Reading a nanobody interface one mutation at a time: an ATPase from Eubacteriales

The target is an ATPase from Eubacteriales; the sequence shown may be a single domain of it.

Target sequence: MKVRKRDGSLQSFDIDKIKLTLERVSDSLNMPFTGSDLRILTKVIEEEVLKTSKEVIDSGEIHKIVVDTLVKFNFKQIAEAYDNFK

Starting nanobody, numbered sequentially along the chain: QVQLQESGGGLVQPGGSLRLSCAASGSDGRIFLMGWYRQAPGKQREQVATIVFIGITKYADSVKGRFTISRDNAKNTVYLQMNSLKPEDTAVYYCNADWFEDDWDLEESWGQGTQVTVSS

This is the structural model for those sequences.
């Protein structure tokens, strides 16, 4: 699966990039995830991305999946910071 | 790529003050987090202070109350005001930024470092 970035370039999908992002964002807000929560969030996000069955997914669609997952698991402040940073 | 340039390091007496600056340049990517790390000889690099684009700050316990981080989003510049400096603050100070070129891909940039020496 490839990710189409906003500039049209392609990049391999890598769930570890999302995991790093979640760690850095939550830590910077003084709201670090537990290891358990981080594993669940990354698993759910990966499943939602793969569920699209796309060879190429837009980066904006991944962004929305991340935001929606954070809200679903009641990490609303982290979701707001991540979402408002575009 | 975001590129970082530190300035403001130097030699200062104990109890003195310095102000570090770090200017970001490069692509039009938005910078989510900026901060300062330091590394003293023989020690691991440690976080000193960070600031999110919305103003939330984090400080190491060892600098709390003495150092103040601030950020000018219009200039993509972060500042570290260092007051009441101690010999233990002697280190190379590195600017760090987390930035998104795109909606999902977090990138990290480091400066080259600026030496701060606190010595009588």
């Amino acid at each position: 699966m490839k990710v189409r970035k906003r500039d049209g370039s392609l990049q391999s999908f890598d769930i570890d990039k999302i995991k790093l992002t979640l760690e850095r964002v939550s830590d910077s807000l003084n709201m670090p995830f537990t290891g358990s929560d981080l594993r669940i969030l990354t698993k759910v996000i990966e499943e939602e991305v793969l569920k699209t069955s796309k060879e190429v997914i837009d980066s904006g669609e991944i962004h929305k999946i991340v935001v929606d997952t954070l809200v679903k698991f009641n990490f609303k402040q982290i979701a707001e910071a991540y979402d408002n940073f575009k | 790529q975001v590129q970082l340039q530190e300035s403001g390091g130097g030699l200062v007496q104990p109890g003195g003050s310095l102000r570090l600056s770090c200017a970001a340049s490069g692509s039009d990517g938005r910078i989510f987090l900026m901060g300062w790390y330091r590394q003293a000889p023989g020690k691991q690099r440690e976080q000193v202070a960070t600031i999110v684009f919305i103003g939330i700050t984090k400080y190491a316990d060892s600098v709390k109350g003495r150092f103040t981080i601030s950020r000018d989003n219009a200039k993509n510049t972060v500042y570290l005001q260092m007051n009441s400096l101690k010999p233990e603050d002697t280190a190379v100070y590195y600017c760090n930024a987390d930035w998104f070129e795109d909606d999902w891909d977090l990138e990290e940039s480091w400066g080259q470092g600026t030496q701060v020496t606190v010595s009588s």

Everything said here about structure and binding comes from computational prediction, and none of it has been measured.

Does F53H, in CDR2, disrupt the binder's association with the target?

Result: No, association is predicted to be promoted, and F53H becomes part of the reference. In the starting design Phe53 lies against the target's Phe85, and His53 keeps that contact. Nearby, the binder's Ile54 now reaches the target's Ala81. Asp103 gains a hydrogen bond to Ser59 but gives up its contact with His63 and a backbone hydrogen bond to Tyr82. A likely reason for the gain is that histidine keeps an aromatic ring against Phe85 while being smaller and more polar than phenylalanine.

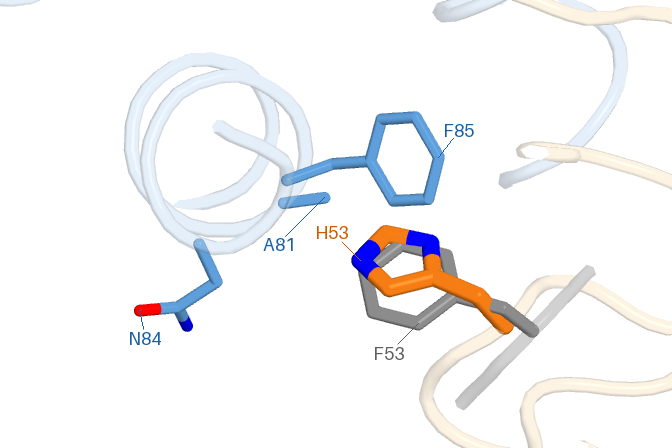
Close-up of F53H with the target's Ala81, Asn84 and Phe85; the old side chain is gray, the new one orange and the target's residues blue. The close-ups each come from a single predicted structure, whose polar contacts are dashed; some don't hold up in repeat predictions, and the text doesn't count them.

Is the effect of H53I/D98Q on affinity positive, negative, or null?

Result: Negative, by a large margin in the predictions, so the reference stays as it was. Before the change, His53 in CDR2 touches the target's Phe85, and Asp98 in CDR3 forms a salt bridge with the target's Arg24. Afterwards the model cannot settle where either Ile53 or Gln98 sits. The pair removes an aromatic ring and a negative charge that faced a positive one, and either loss could plausibly hurt. Because the two mutations come together, the blame cannot be divided.

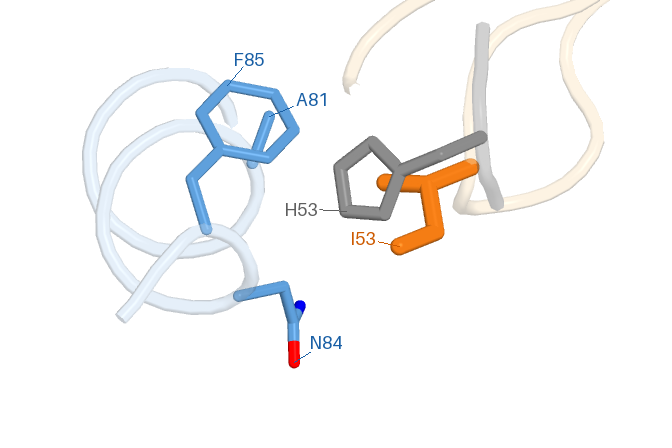
Close-up of H53I with the target's Ala81, Asn84 and Phe85.

Does F32L/F100L leave binding unchanged?

Result: No, binding is predicted to go down, and the reference is kept. Phe32 in CDR1 sits against the target's Val25; Leu32 still does, and adds Tyr82. Phe100 in CDR3 touches Thr21, Tyr82 and Phe85, whereas Leu100 keeps only Tyr82. Asp103 also loses its contact with Arg6 and its hydrogen bond to Ser59. The likeliest explanation is that leucine, smaller and not aromatic, covers less of this greasy surface, though the step does not show which position matters more.

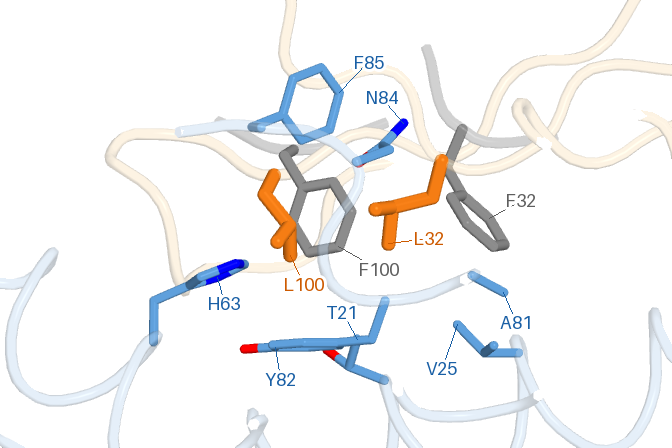
Close-up of F32L/F100L with the target's Thr21, Val25, His63, Ala81, Tyr82, Asn84 and Phe85.

I wonder if you could help me understand the effect of L33P, in CDR1, on how well the binder recognises the target.

Result: Recognition is expected to suffer, so the mutation is not carried forward. Leu33 rests against the target's Ser28, a modest contact at the edge of the helix. With proline there, the model no longer places the residue reliably. Proline stiffens the backbone, which may not suit the shape this loop needs.

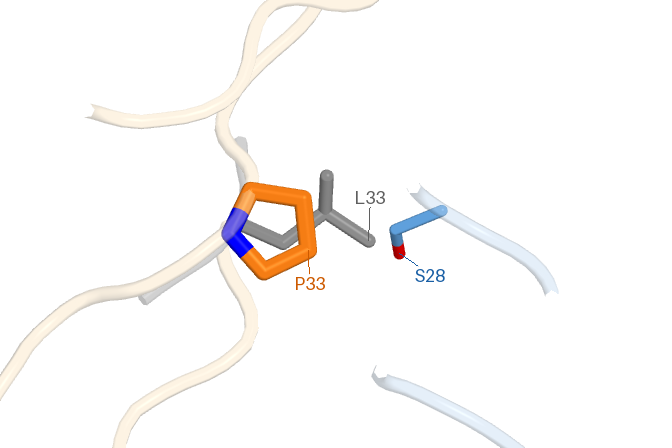
Close-up of L33P with the target's Ser28.

Can you tell me, please, whether binding to the target gets worse or better with the I54L/D98G variant?

Result: Most likely neither; the prediction is about level, and the reference does not change. Leu54 in CDR2 touches the target's Ala81 just as Ile54 did. In CDR3, Gly98 has no side chain to replace the salt bridge between Asp98 and Arg24, and it makes no steady contact. Leu33 also leaves Ser28, and Asp105 loses a hydrogen bond to Gln11, while the backbone of Leu106 gains one to Thr21. That new bond may offset some of the losses, but the contacts do not fully explain why the pair costs so little.

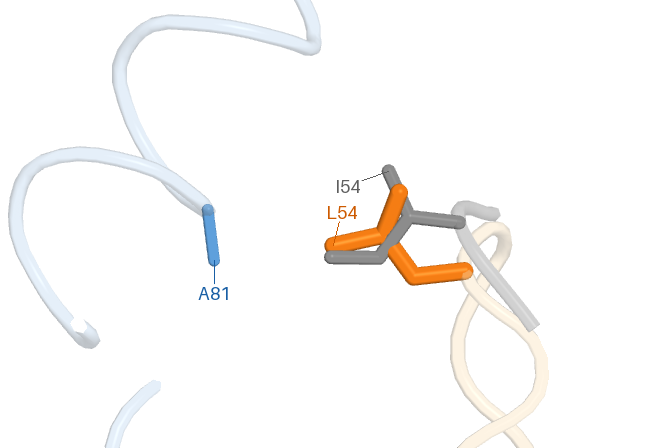
Close-up of I54L with the target's Ala81.

Does E107Y, in CDR3, disrupt the binder's association with the target?

Result: Yes, association is predicted to be disrupted, and the reference stands. Glu107 has only a marginal contact with the target's Lys17, and Tyr107 has no steady contact at all. The neighbours shift too: Asp103 trades Arg6 and Ser59 for His63 and a backbone hydrogen bond to Tyr82, and Trp104 swaps its hydrogen bond to Gln11 for a backbone one to Thr21. One plausible factor is the loss of a negative charge near the positive Lys17.

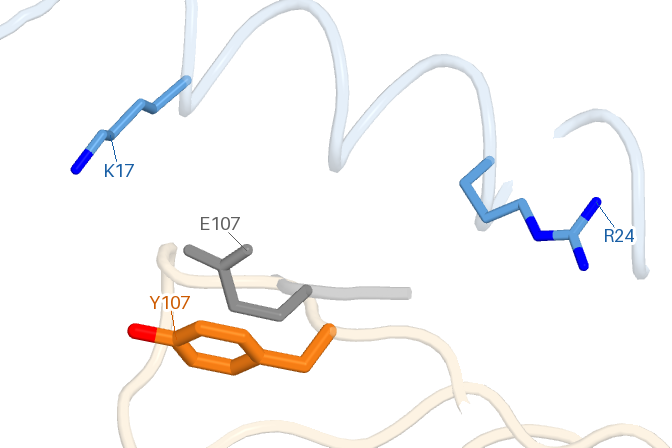
Close-up of E107Y with the target's Lys17 and Arg24.

Is the effect of F32K, in CDR1, on affinity positive, negative, or null?

Result: Negative, and strongly so in the predictions; the reference keeps Phe32. That phenylalanine lies against the target's Val25, close to other greasy residues. Lys32 has no reliable position in the model. A charged side chain is probably a poor substitute for an aromatic one on a surface with so little to offer a charge.

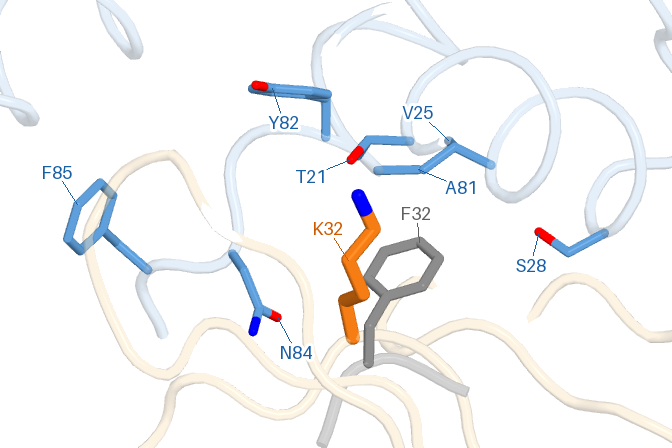
Close-up of F32K with the target's Thr21, Val25, Ser28, Ala81, Tyr82, Asn84 and Phe85.

Does W104R, in CDR3, leave binding unchanged?

Result: No, binding is predicted to go down, and Trp104 remains in the reference. The tryptophan covers a broad patch of the target: Val3, Gln11, Phe13, Lys17, Ile18, Ser59 and Ile62. Arg104 holds on to Val3, Ile62 and the hydrogen bond to Gln11, and adds a backbone hydrogen bond to Thr21, but the other contacts go. Next door, Asp105 loses its hydrogen bond to Gln11 and its salt bridge with Lys17. Arginine likely pays for giving up a large aromatic surface in a mostly greasy patch.

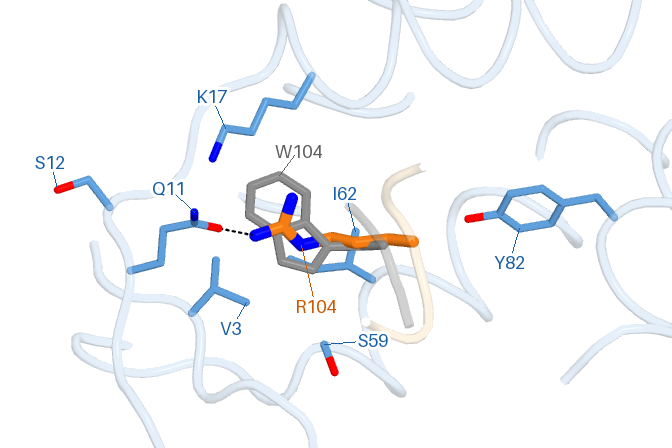
Close-up of W104R with the target's Val3, Gln11, Ser12, Lys17, Ser59, Ile62 and Tyr82.

I wonder if you could help me understand the effect of W104Y, in CDR3, on how well the binder recognises the target.

Result: Recognition is predicted to improve, and Tyr104 joins the reference. It keeps Val3, Ile18, Ser59, Ile62 and the hydrogen bond to Gln11 that Trp104 had. It leaves Phe13 and Lys17 but gains His63 and a backbone hydrogen bond to Tyr82. There are costs: Ile54 leaves Ala81, and Asp105 loses both its hydrogen bond to Gln11 and its salt bridge with Lys17. Tyrosine is still aromatic but smaller than tryptophan, so it may simply fit this patch better.

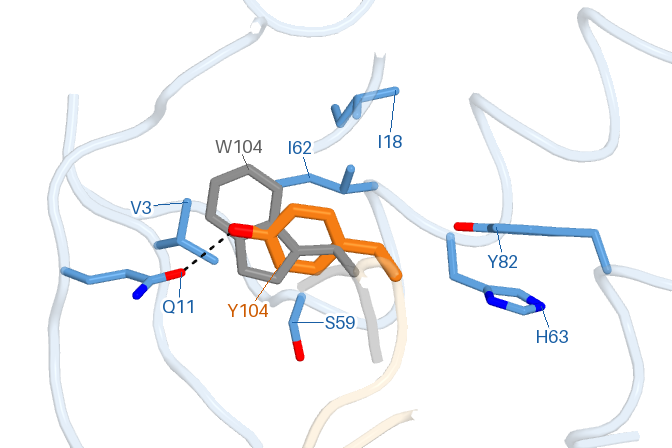
Close-up of W104Y with the target's Val3, Gln11, Ile18, Ser59, Ile62, His63 and Tyr82.

Can you tell me, please, whether binding to the target gets worse or better with the H53Y variant, in CDR2?

Result: Most likely neither, according to the model, and His53 stays in the reference. In the current reference, His53 makes a hydrogen bond to the backbone of the target's Ala81 and touches Asn84. Tyr53 makes the same hydrogen bond and touches Phe85 instead. Both side chains are aromatic and can form hydrogen bonds, which probably makes them close to interchangeable here.

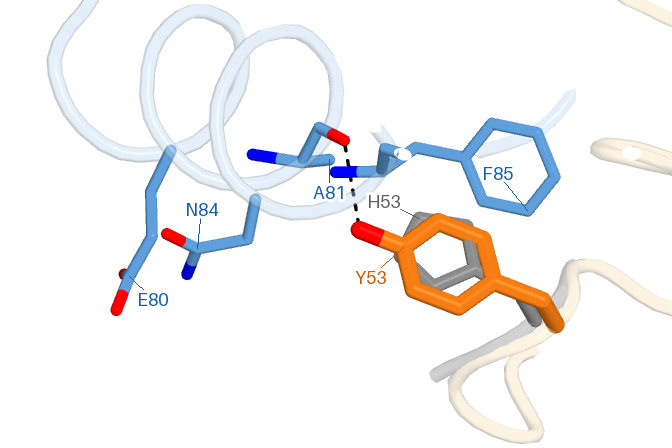
Close-up of H53Y with the target's Glu80, Ala81, Asn84 and Phe85.

Does D105L, in CDR3, disrupt the binder's association with the target?

Result: No, association is predicted to be promoted, by a large margin, and Leu105 enters the reference. Asp105 had already lost its salt bridge with the target's Lys17 when Tyr104 came in, and was merely resting against that lysine. Leu105 keeps the contact and adds Ile18. Elsewhere, the binder's Tyr37 gains a hydrogen bond to Arg24. A greasy side chain probably suits Ile18 and the carbon chain of Lys17 better than an acid with no partner.

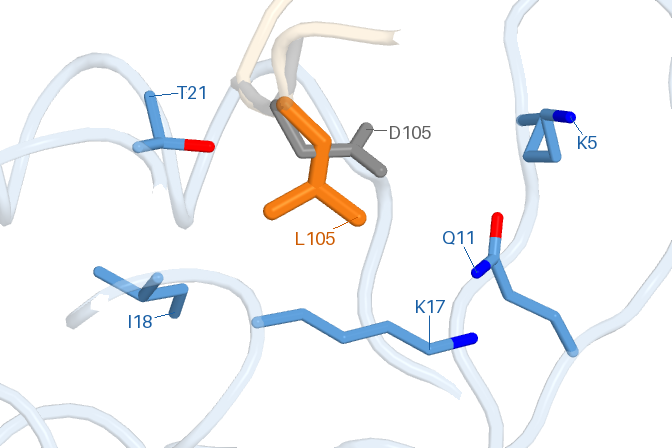
Close-up of D105L with the target's Lys5, Gln11, Lys17, Ile18 and Thr21.

Is the effect of W99Y, in CDR3, on affinity positive, negative, or null?

Result: Null, or close to it, in the predictions, and the reference keeps Trp99 for now. Neither Trp99 nor Tyr99 makes a steady contact with the target. With no direct role at the interface, swapping one aromatic residue for another would be expected to change little.

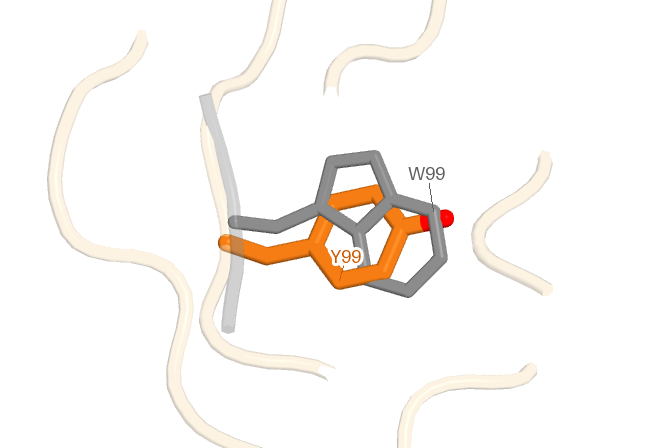
Close-up of W99Y, where no target residue is close enough to be drawn.

Does L33K, in CDR1, leave binding unchanged?

Result: Yes, it is predicted to be about unchanged, and the reference keeps Leu33. Where the leucine rests against the target's Ser28, Lys33 makes a hydrogen bond to it. Around it, His53 gains Ala81 and Ile54 gains Leu29, but Tyr37 and Asn96 lose hydrogen bonds to Arg24, and Glu108 loses its salt bridge with the same arginine. These gains and losses may roughly cancel.

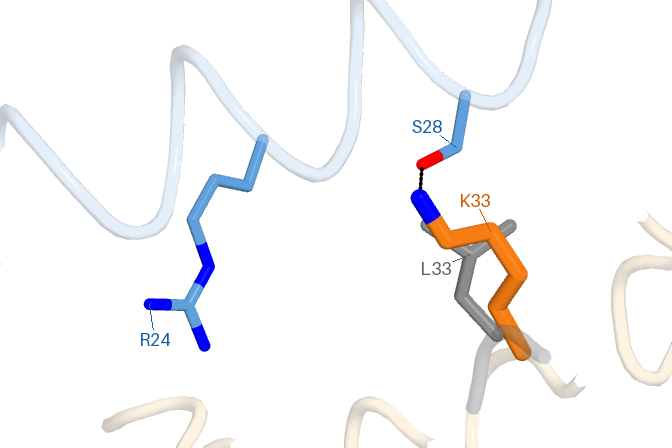
Close-up of L33K with the target's Arg24 and Ser28.

I wonder if you could help me understand the effect of I56V/W99Y on how well the binder recognises the target.

Result: Recognition is predicted to improve, and both mutations enter the reference. In CDR2, Val56 rests against the target's Leu29 as Ile56 did. In CDR3, Tyr99 still has no steady contact, and Glu101 loses its salt bridge with Lys5. Since W99Y alone made little difference on this same reference, the gain points to I56V or to the two acting together. The smaller valine may fit more easily beside Leu29, but the contacts themselves show no clear cause.

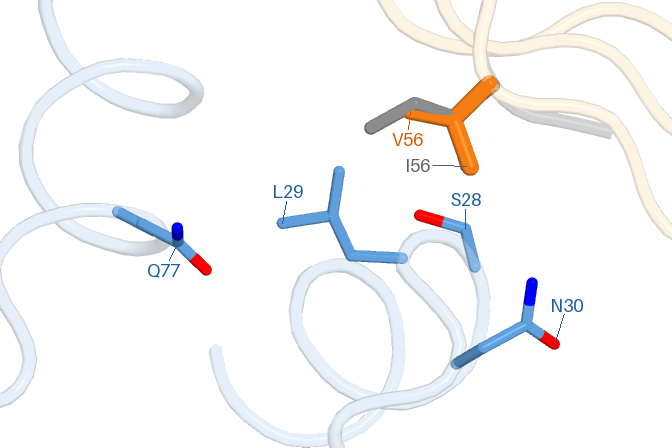
Close-up of I56V with the target's Ser28, Leu29, Asn30 and Gln77.

Can you tell me, please, whether binding to the target gets worse or better with the V56I/L105D variant?

Result: Worse, most likely, and by a wide margin in the predictions; the reference is unchanged. The variant puts back the starting residues at both positions. Ile56 still touches the target's Leu29, but Asp105 keeps only Lys17 and loses Ile18. Asp103 also drops its hydrogen bond to the backbone of Gly60. Losing a greasy contact at position 105 is a reasonable suspect, though the pair does not isolate it.

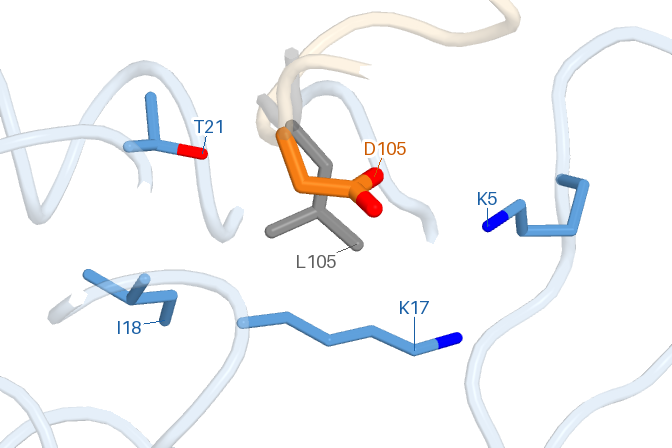
Close-up of L105D with the target's Lys5, Lys17, Ile18 and Thr21.

Does V56M, in CDR2, disrupt the binder's association with the target?

Result: Yes, association is predicted to be disrupted, and Val56 stays in the reference. Met56 touches the target's Leu29 just as the valine does, so the contact alone does not explain the loss. Methionine is longer, and the space beside Leu29 may favor something more compact.

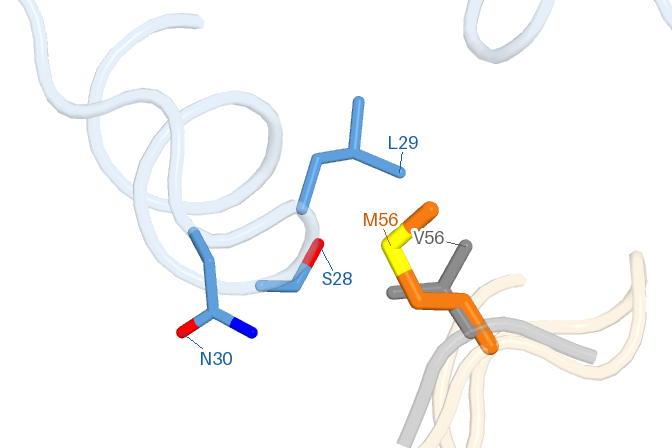
Close-up of V56M with the target's Ser28, Leu29 and Asn30.

Is the effect of L105F, in CDR3, on affinity positive, negative, or null?

Result: Negative, as modelled, so Leu105 is retained. The leucine touches both Lys17 and Ile18 of the target, while Phe105 keeps only Lys17. Phenylalanine is greasy too, so the likely trouble is its bulk.

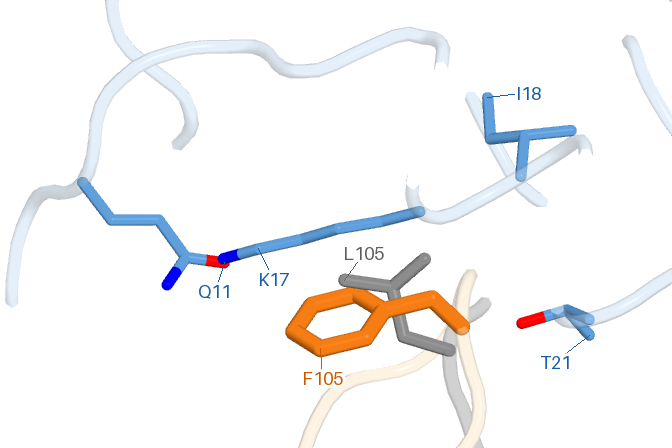
Close-up of L105F with the target's Gln11, Lys17, Ile18 and Thr21.

Does F100A/L106I, in CDR3, leave binding unchanged?

Result: No, binding is predicted to go down sharply, and the reference holds. Phe100 touches the target's Tyr82 and Phe85, but Ala100 reaches only Phe85. Ile106 keeps the backbone hydrogen bond to Thr21 and the contact with it, trading Arg24 for Phe85. Further away, His53 and Lys58 lose their hydrogen bonds to the backbones of Ala81 and Asp27, and Asp98 no longer rests against Arg24. Removing a large aromatic side chain probably contributes, but the two mutations are not separated.

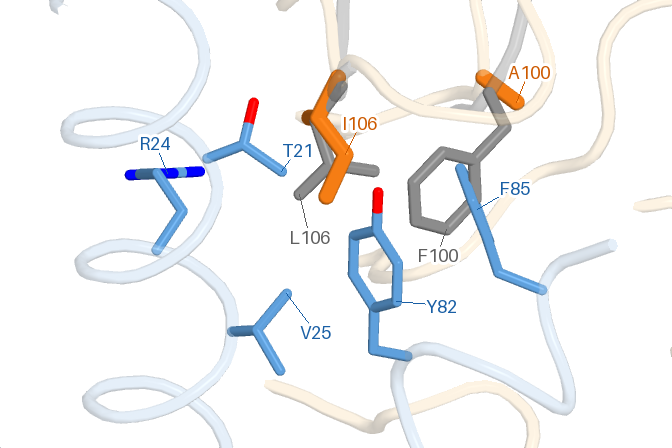
Close-up of F100A/L106I with the target's Thr21, Arg24, Val25, Tyr82 and Phe85.

The best design overall is therefore the reference set by I56V/W99Y. It differs from the start by F53H, I56V, W99Y, W104Y and D105L, and is predicted to bind far better.

Final nanobody: QVQLQESGGGLVQPGGSLRLSCAASGSDGRIFLMGWYRQAPGKQREQVATIVHIGVTKYADSVKGRFTISRDNAKNTVYLQMNSLKPEDTAVYYCNADYFEDDYLLEESWGQGTQVTVSS

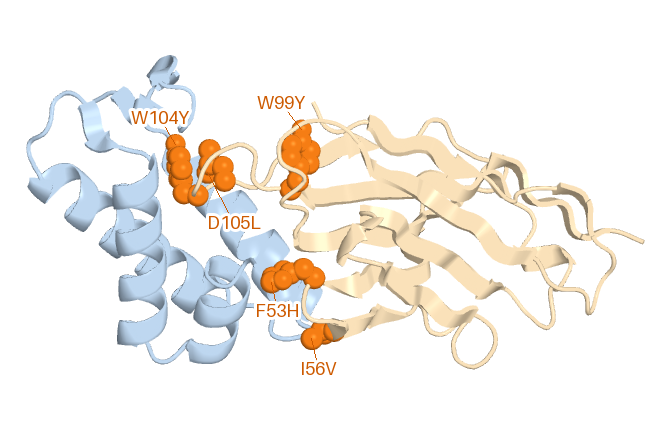
The whole final complex, with the target pale blue, the binder pale orange and the side chains that differ from the start shown as orange spheres.

What does this target want from a binder? The predictions favor a CDR3 that sets a mid-sized aromatic residue on the patch formed by Val3, Ile18 and Ile62: at position 104, tyrosine does better than tryptophan, and arginine does worse than tryptophan. Beside it, position 105 favors leucine. Phenylalanine is worse there and aspartate much weaker, even though Lys17 is close by, so a positive target residue does not always call for an acid. Asp103, never mutated here, ends up holding Arg6, Ser59, Gly60 and His63, and looks worth keeping.

Around Val25, Tyr82 and Phe85, the predictions favor keeping Phe32 and Phe100. Lysine at 32 is strongly disfavored; the case for Phe100 rests only on paired mutations. Position 53 suits a polar aromatic residue, histidine or tyrosine, while isoleucine was tried only alongside D98Q. Position 56 favors compact valine over methionine, and probably over isoleucine. Position 33 accepts leucine or lysine but not proline. Glu107 is better kept than replaced by tyrosine, and position 99 takes tryptophan or tyrosine. The value of Asp98 opposite Arg24 stays unsettled, because its two replacements fared very differently and each came with a second mutation.